# Editing a nanobody against a TfoX N-terminal domain-containing protein

The target is a bacterial TfoX N-terminal domain-containing protein: MTPKYKGPSEALAAYDAALMTVIGEEHKGAANPYSSLNGNMFSFLGKEGELALRLGKAEREDFIAAFDSHLAVSYDTVMKEYVAVPDEMLLNQPDETARWLQASYDYAKTLKPKPTKRAKPTK

The starting nanobody, numbered sequentially along its chain: QVQLQESGGGLVQAGGSLRLSCAASGSIFGIYVMGWYRQAPGKEREFVATIAVRGRTNYADSVKGRFTISRDNAKNTVYLQMNSLKPEDTAVYYCAVVDVLLLRLGRSARYWGQGTQVTVSS

A model of the two together, with the target as the first chain:
């Protein structure tokens, strides 16, 4: 059986639209849609269609206070650097979603790359 | 894009009350942090109050306890109830959409209204 995302289809569509705007690509993963840069995940879509964005400390605190949000939870684990994006923003505010996803991507650019254990292709 | 239209300004005696309204364009008002700012002649525009998406409020110390910000998301409207007005409250009052991403960089608003004059006579 091939695992696949089983959450609200409109949330996945909105997430992919924001990803196309910010990085020119759709999500990775099948059952658990996500995005990464250089081995560092920076956003993901939860099982109920809730978008989580990885942000630097200042932006994370500002987001939570402004939108009465919280740290994201995935499989009962608090995701310490991720904020939960309100469904109203994700579904009805594509420009705001893209702005915050861009901030998430910019934070990911500051992170140390995570190499894989498998051999990389040589240039 | 958002358009903001303030109303409710005017002339009032010290100790009096006014209620400002700000109608925002668009069906997406409910996800914006809204604010009121004011600017007296010859002074910099200053923060008065903000209201977060789910209703958490924040106030400048100079107005705390006298002013109340509220919102009606069904009407796309934010309000500022101003009680116990003082001559020092005389200013043009601006409704704004707060720029949460750029607030720490000194950019307090993405969109501004045109402003409404409040004049408090002694």
């Amino acid at each position: 059986m091939t695992p696949k995302y089983k959450g609200p289809s409109e949330a996945l569509a909105a997430y992919d639209a924001a990803l196309m705007t910010v990085i020119g690509e759709e999500h990775k993963g099948a059952a658990n849609p996500y995005s990464s840069l250089n081995g560092n995940m920076f956003s993901f879509l939860g099982k109920e269609g809730e978008l989580a964005l990885r942000l630097g400390k200042a932006e994370r605190e500002d987001f939570i206070a402004a939108f009465d949000s919280h740290l994201a939870v995935s499989y009962d684990t608090v995701m310490k650097e991720y904020v939960a994006v309100p469904d109203e923003m994700l579904l009805n505010q594509p420009d705001e979603t893209a702005r915050w996803l861009q901030a998430s991507y910019d934070y990911a650019k500051t992170l140390k790359p995570k190499p894989t254990k498998r051999a990389k292709p040589t240039k | 894009q958002v358009q903001l239209q303030e109303s409710g300004g005017g002339l009032v005696q010290a100790g009096g009350s006014l209620r400002l309204s700000c109608a925002a364009s668009g069906s997406i008002f409910g996800i914006y942090v809204m604010g009121w700012y004011r600017q007296a002649p010859g002074k910099e525009r200053e923060f008065v109050a903000t209201i977060a998406v789910r209703g958490r409020t924040n106030y400048a110390d100079s107005v705390k306890g006298r002013f109340t910000i509220s919102r009606d998301n069904a009407k796309n409207t934010v309000y500022l109830q101003m009680n116990s007005l003082k001559p020092e409250d005389t200013a043009v009052y601006y409704c704004a959409v707060v720029d949460v991403l750029l607030l720490r960089l000194g950019r307090s608003a993405r969109y501004w209204g045109q402003g409404t004059q409040v004049t408090v006579s002694s």

All structures and binding effects described here are computed predictions, and none has been measured.

## CDR3 and CDR1 beside target Glu88 to Arg99

Would glutamine in place of the binder's Arg110, in CDR3, be considered an affinity-maturing edit?

Yes, it is predicted to mature affinity. Arg110 forms a salt bridge with target Glu96 but also lies against target Arg99, another positive charge. Neutral glutamine keeps that packing and hydrogen-bonds to both residues, so relief from repulsion probably outweighs the lost salt bridge. This candidate becomes the working design.

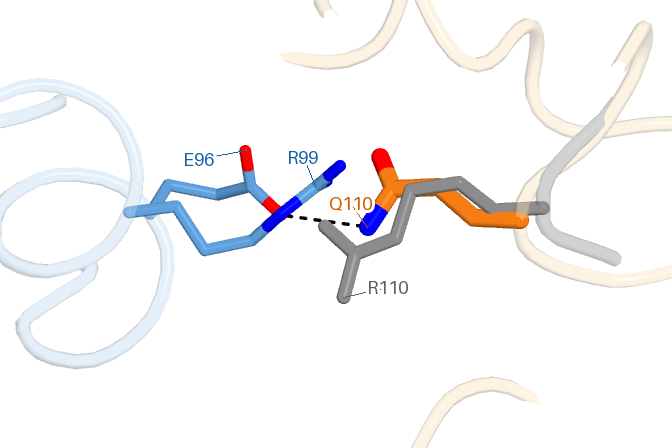
Glutamine (orange) in place of Arg110 (gray), with target Glu96 and Arg99 (blue). In every panel, a dashed line is a polar contact in that particular model; some don't hold up in repeat predictions, and the text doesn't count them.

Does the candidate with threonine in place of Ile28, in CDR1, show enhanced affinity over the working design?

No, predicted affinity is comparable. Ile28 rests against target Glu88 and Asn92. Threonine keeps the Glu88 contact, leaves Asn92 and hydrogen-bonds to target Glu88 and Gln93, apparently an even trade. The working design keeps isoleucine.

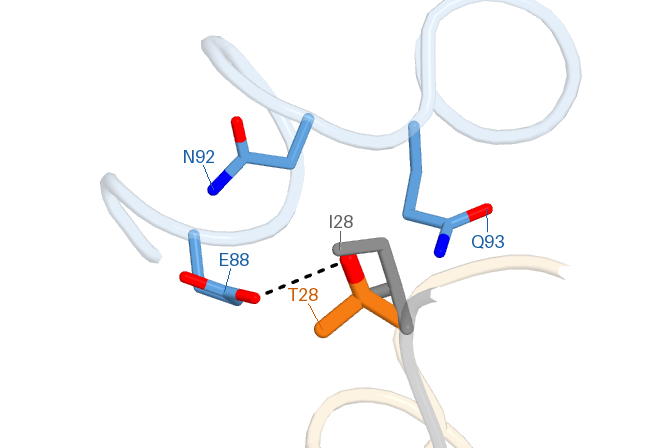
Threonine in place of Ile28, with target Glu88, Asn92 and Gln93.

## CDR2 along target Ala65 to Asp68

How does binding shift, if at all, with aspartate in place of the binder's Arg56?

Predicted binding shifts downward. Arg56 hydrogen-bonds to the backbone of target Ala65, whereas the shorter aspartate finds no lasting partner. Binder Ile28 also loses touch with target Asn92. The missing hydrogen bond, and perhaps a new negative charge near target Asp68, may explain the decline. Arg56 stays.

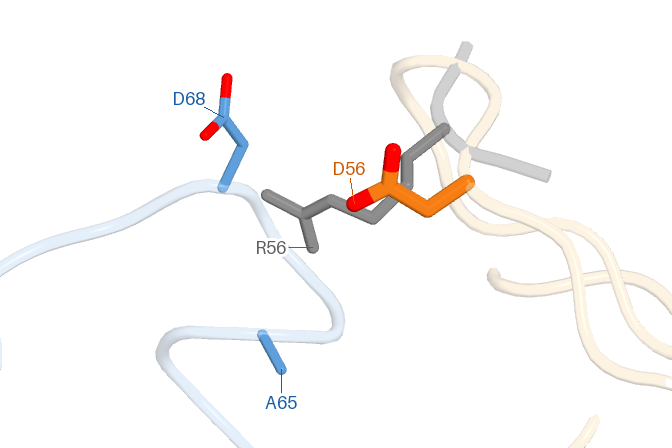
Aspartate in place of Arg56, with target Ala65 and Asp68.

Would asparagine in place of the binder's Ala52 mature affinity?

Yes, modelled affinity improves. Alanine only grazes target Ala65 and Ala66. Asparagine reaches far enough to hydrogen-bond to the Ala65 backbone and sit against Ala66, while binder Ile31 gains contact with target Glu96. An amide plausibly suits this spot because alanines offer polar partners only through their backbone. The edit is carried forward.

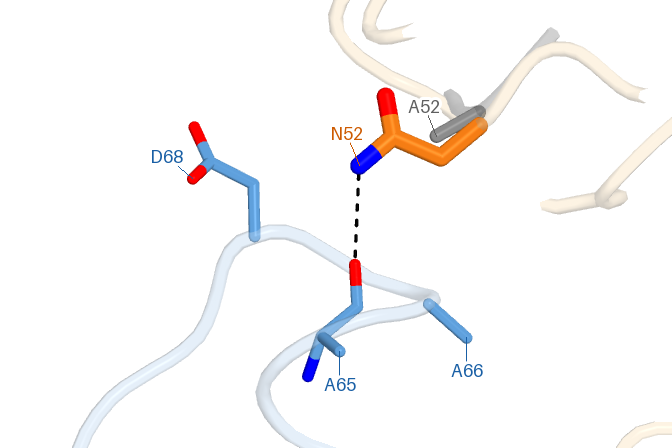
Asparagine in place of Ala52, with target Ala65, Ala66 and Asp68.

Does lysine in place of Arg54 enhance affinity over the working design?

No, computed affinity is comparable. Arginine both leans on target Asp68 and forms a salt bridge with it. Lysine retains only the packing, which suggests that this salt bridge adds little. The edit is not adopted here.

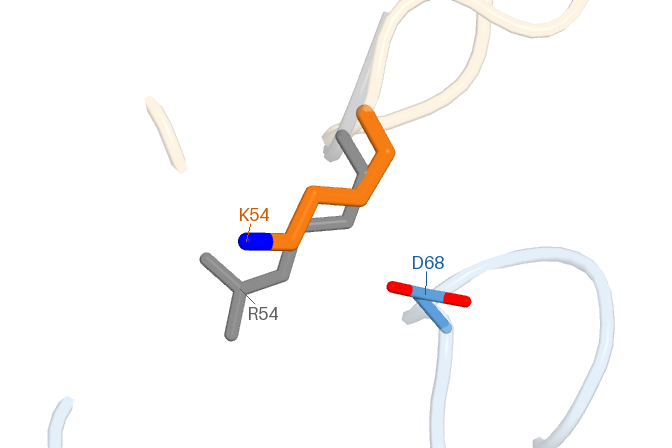
Lysine in place of Arg54, with target Asp68.

## CDR1 and the neighbouring loops

Which way does binding move, if at all, with leucine in place of the binder's Ile31?

It is predicted to move upward. Isoleucine touches target Glu88, Gln93 and Glu96, and leucine only the first two, so the contacts do not explain the gain. Branching farther from the backbone may simply fit better. Leu31 joins the working design.

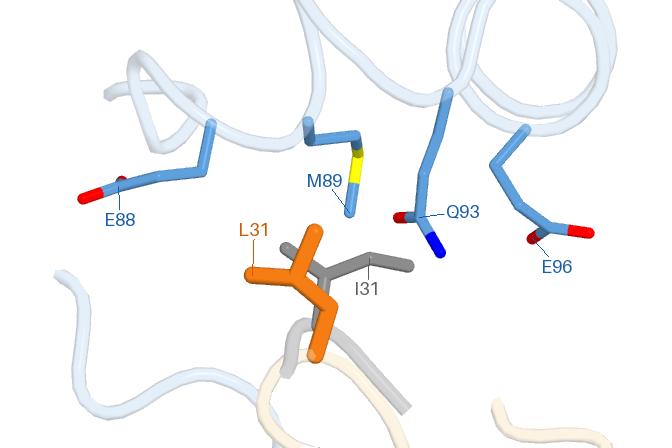
Leucine in place of Ile31, with target Glu88, Met89, Gln93 and Glu96.

Would the binder's affinity mature with glutamine in place of Leu31, aspartate in place of Asn52 and glutamate in place of Leu101?

No, predicted affinity erodes sharply, and the candidate has no reliable bound arrangement. In the working design, Leu31 meets target Glu88 and Gln93, Asn52 bonds to the target backbone, and Leu101 lies against target Arg99, Trp100 and Ala103. The edits make two hydrophobic side chains polar, remove a hydrogen-bond donor and add negative charge near an acidic surface. Any of these could contribute, and all are discarded.

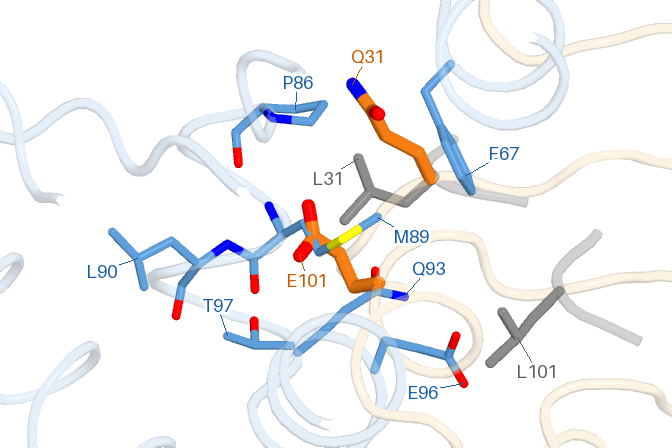
Glutamate in place of Leu101 and glutamine in place of Leu31, laid onto the earlier design's pose, with target Phe67, Pro86, Met89, Leu90, Gln93, Glu96 and Thr97.

Does a candidate with threonine in place of Ile28, serine in place of Gly30 and lysine in place of Arg54 show enhanced affinity?

Yes, predicted affinity is enhanced. Thr28 exchanges contact with target Asn92 for packing and a hydrogen bond with target Gln93. Position 30 has no consistent target contact before or after, and Lys54 stays against target Asp68 without the salt bridge. Thr28 and Lys54 each make little difference alone in earlier designs, and Ser30 is untested alone, so no single edit earns the credit. All three are carried forward.

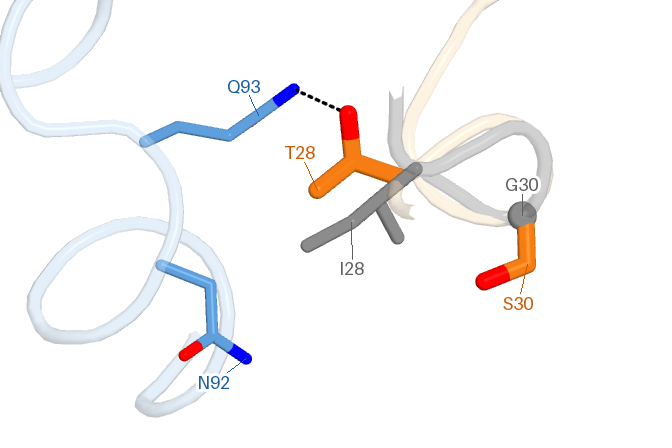
Threonine in place of Ile28 and serine in place of Gly30, with target Asn92 and Gln93.

## The surface around target Asp62, Phe67 and Trp100

How does binding shift, if at all, with tyrosine in place of Leu101 in CDR3?

Predicted binding shifts far downward. Leucine nestles among target Arg99, Trp100 and Ala103, but with tyrosine the nanobody cannot be placed with confidence. The site probably lacks room for a rigid ring with a polar tip. Leu101 stays.

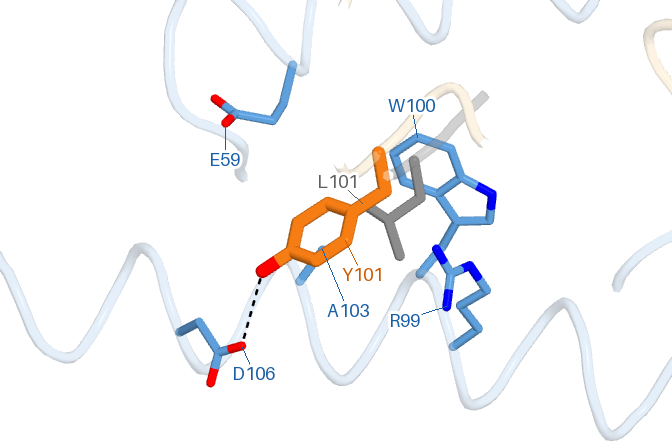
Tyrosine in place of Leu101, with target Glu59, Arg99, Trp100, Ala103 and Asp106.

Would tryptophan in place of Tyr32, glycine in place of Asn52 and isoleucine in place of Leu101 together mature the binder's affinity?

No, they severely erode computed affinity, leaving no dependable model of the complex. Tyr32 only brushes target Gln93, and tryptophan adds bulk there. Glycine removes the side chain that bonds to target Ala65, while isoleucine changes the shape presented to target Trp100. Their effects cannot be separated, and none is kept.

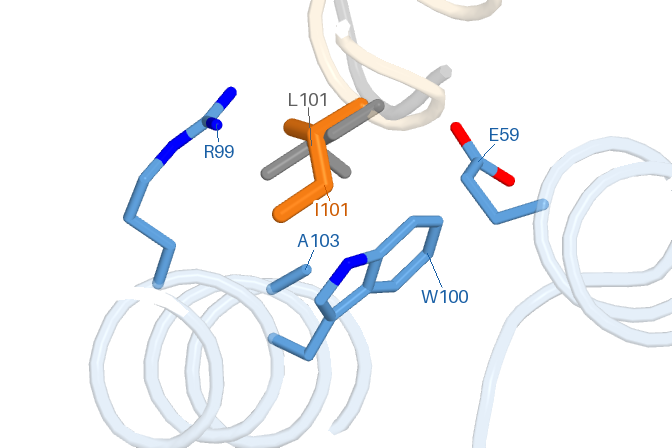
Isoleucine in place of Leu101, laid onto the earlier design's pose, with target Glu59, Arg99, Trp100 and Ala103.

Does tryptophan in place of Leu102, in CDR3, give enhanced affinity over the working design?

No, expected affinity is diminished. Both side chains merely skim target Arg99, so the contacts offer no explanation. The large ring might disturb the loop's shape. Leu102 is retained.

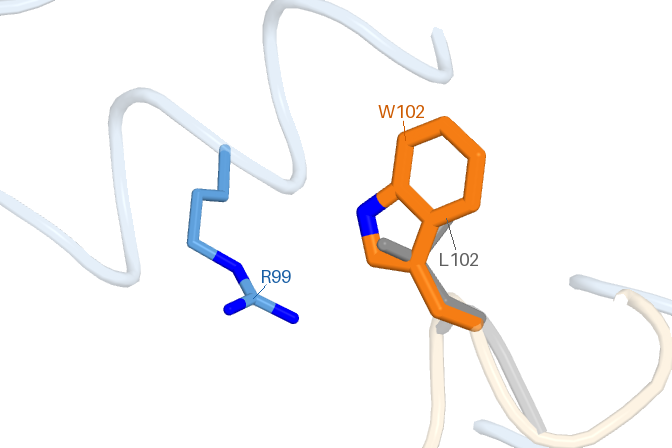
Tryptophan in place of Leu102, with target Arg99.

What happens to binding when the nanobody has glycine in place of Asn52, proline in place of Val53 and tyrosine in place of Val100?

Predicted binding falls steeply, and no convincing complex emerges. Val53 touches target Phe67 and shares a backbone-to-backbone hydrogen bond with target Ala66. Val100 sits among target Asp62, Ala66, Phe67 and Trp100. Proline could disrupt the backbone pairing, tyrosine could overfill the Val100 site, and glycine gives up the Asn52 hydrogen bond. The candidate is set aside without a single cause identified.

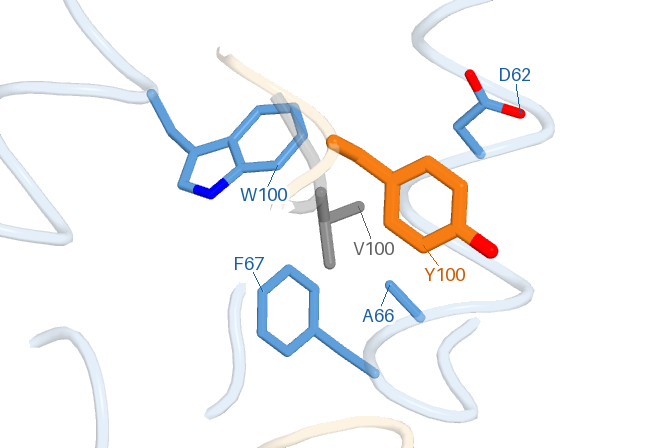
Tyrosine in place of Val100, with target Asp62, Ala66, Phe67 and Trp100.

Would isoleucine in place of Thr28, leucine in place of Val100 and serine in place of Leu102 count as affinity-maturing edits to the binder?

No, modelled affinity erodes greatly, and the bound position becomes uncertain. Isoleucine cannot make threonine's hydrogen bond to target Gln93, leucine may be too long for the space by target Phe67 and Trp100, and serine replaces a residue in only glancing contact with target Arg99. Crowding at position 100 is plausible but not isolated. The working design stands.

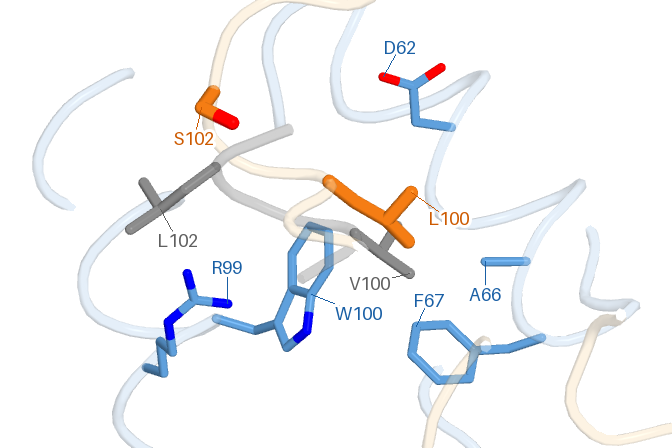
Leucine in place of Val100 and serine in place of Leu102, with target Asp62, Ala66, Phe67, Arg99 and Trp100.

Does the candidate with phenylalanine in place of Arg104, in CDR3, show enhanced affinity?

No, predicted affinity is greatly diminished. Arginine lies along target Ala58 and Asp62 and forms a salt bridge with the latter. Phenylalanine holds no stable contact, and binder Val100 also loses target Phe67. The long, positive side chain seems to anchor the loop, and it stays.

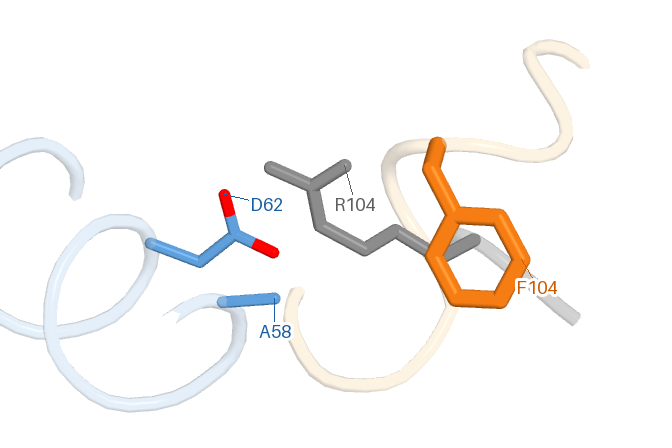
Phenylalanine in place of Arg104, with target Ala58 and Asp62.

How does binding shift, if at all, when the nanobody has glutamine in place of Val53, asparagine in place of Val100 and serine in place of Leu101?

Computed binding shifts far downward, with no trustworthy placement on the target. The three original side chains together cover target Phe67 and Trp100. Polar replacements are costly to take out of water and probably suit these aromatic rings poorly, though each edit's share is unknown. None is adopted.

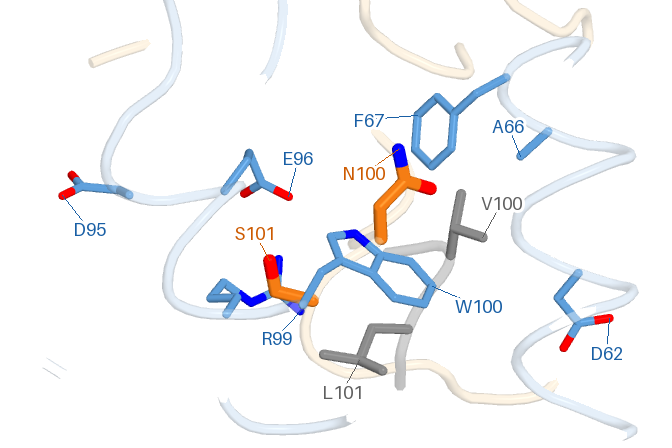
Asparagine in place of Val100 and serine in place of Leu101, laid onto the earlier design's pose, with target Asp62, Ala66, Phe67, Asp95, Glu96, Arg99 and Trp100.

Would aspartate in place of Asn52, leucine in place of Val53 and alanine in place of Arg104 mature the binder's affinity?

No, predicted affinity erodes heavily, and the model settles on no clear binding mode. Aspartate lacks the amide that bonds to target Ala65, leucine adds bulk beside target Phe67, and alanine cannot pair with target Asp62. The result agrees with the earlier loss of Arg104, but the CDR2 edits may matter too. All three are dropped.

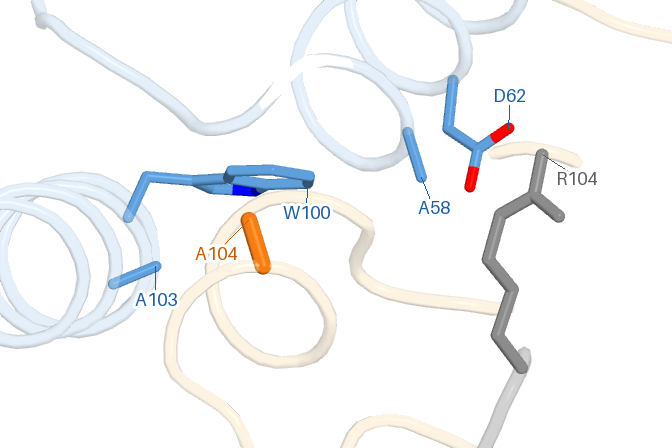
Alanine in place of Arg104, laid onto the earlier design's pose, with target Ala58, Asp62, Trp100 and Ala103.

## The positions facing target Gln93 and Arg99

Does tyrosine in place of Leu31, in CDR1, enhance affinity over the working design?

No, modelled affinity is diminished. Leucine contacts both target Glu88 and Gln93, while tyrosine keeps only Glu88. Since leucine also outperforms the equally sized isoleucine, shape appears to matter here as well as bulk. Leu31 remains.

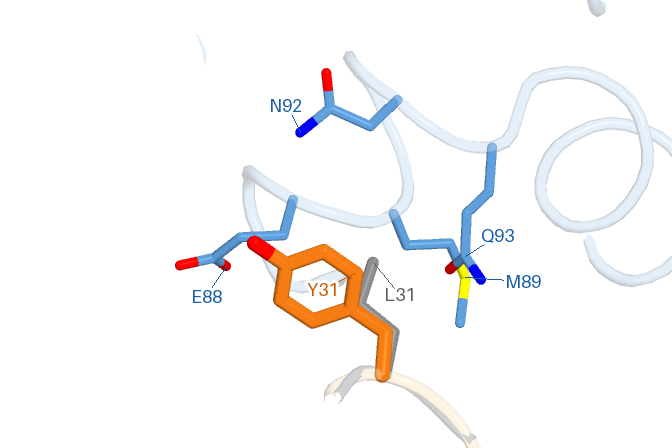
Tyrosine in place of Leu31, with target Glu88, Met89, Asn92 and Gln93.

Does binding shift with alanine in place of the binder's Asp99, in CDR3?

It is predicted to shift far downward. Aspartate forms a salt bridge with target Arg99, whereas alanine makes no persistent contact. Binder Gln110 also loses its hydrogen bond to target Glu96, suggesting that the charge pair helps position nearby residues. Asp99 is kept.

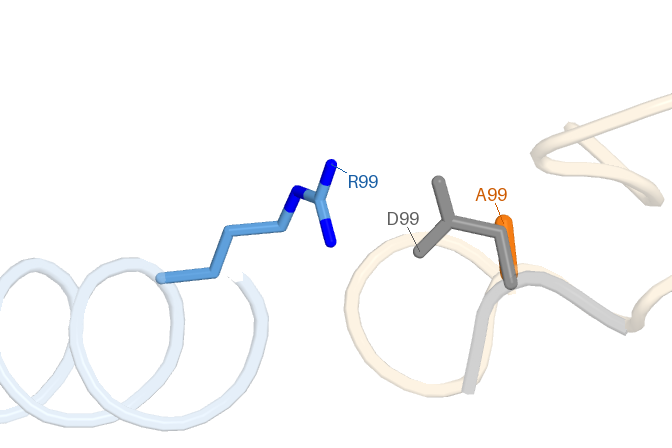
Alanine in place of binder Asp99, with target Arg99.

## What this target wants from a binder

The best design overall carries Thr28, Ser30, Leu31, Asn52, Lys54 and Gln110. It is predicted to bind far better than the starting nanobody, and its interface is modelled with confidence.

Its sequence: QVQLQESGGGLVQAGGSLRLSCAASGSTFSLYVMGWYRQAPGKEREFVATINVKGRTNYADSVKGRFTISRDNAKNTVYLQMNSLKPEDTAVYYCAVVDVLLLRLGRSAQYWGQGTQVTVSS

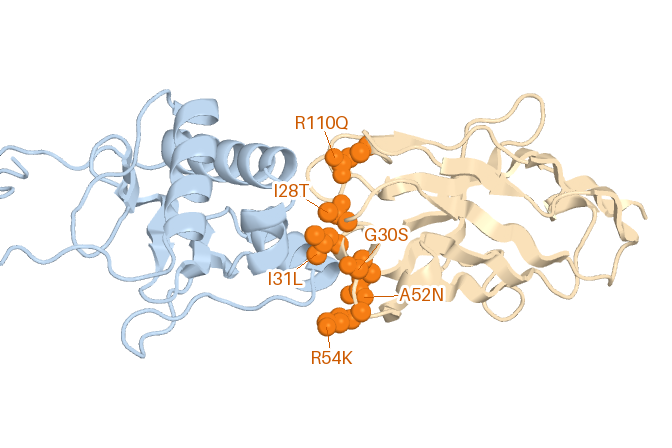
The whole final complex, with the target pale blue, the binder pale orange and the side chains that differ from the start as orange spheres.

The predictions favor modestly sized aliphatic side chains at the centre: binder Val53, Val100 and Leu101 over target Phe67 and Trp100, with binder Val33 against target Ala66. Around them, they favor complementary charges, pairing binder Asp99 with target Arg99 and binder Arg104 with target Asp62.

Neutral hydrogen-bonding side chains are preferred at binder position 52, facing the backbone of target Ala65, and at 110, which bonds to target Glu96 in the final complex. Leucine fares best of the residues tried at 31. Thr28, Ser30 and Lys54 show a benefit only as a set.

The predictions argue against breaking either CDR3 salt bridge, placing arginine beside target Arg99, putting aspartate at binder position 56, or introducing large aromatic rings at 31, 101 or 102. They also disfavor enlarging the central valines or making them polar, although that evidence comes entirely from combined edits.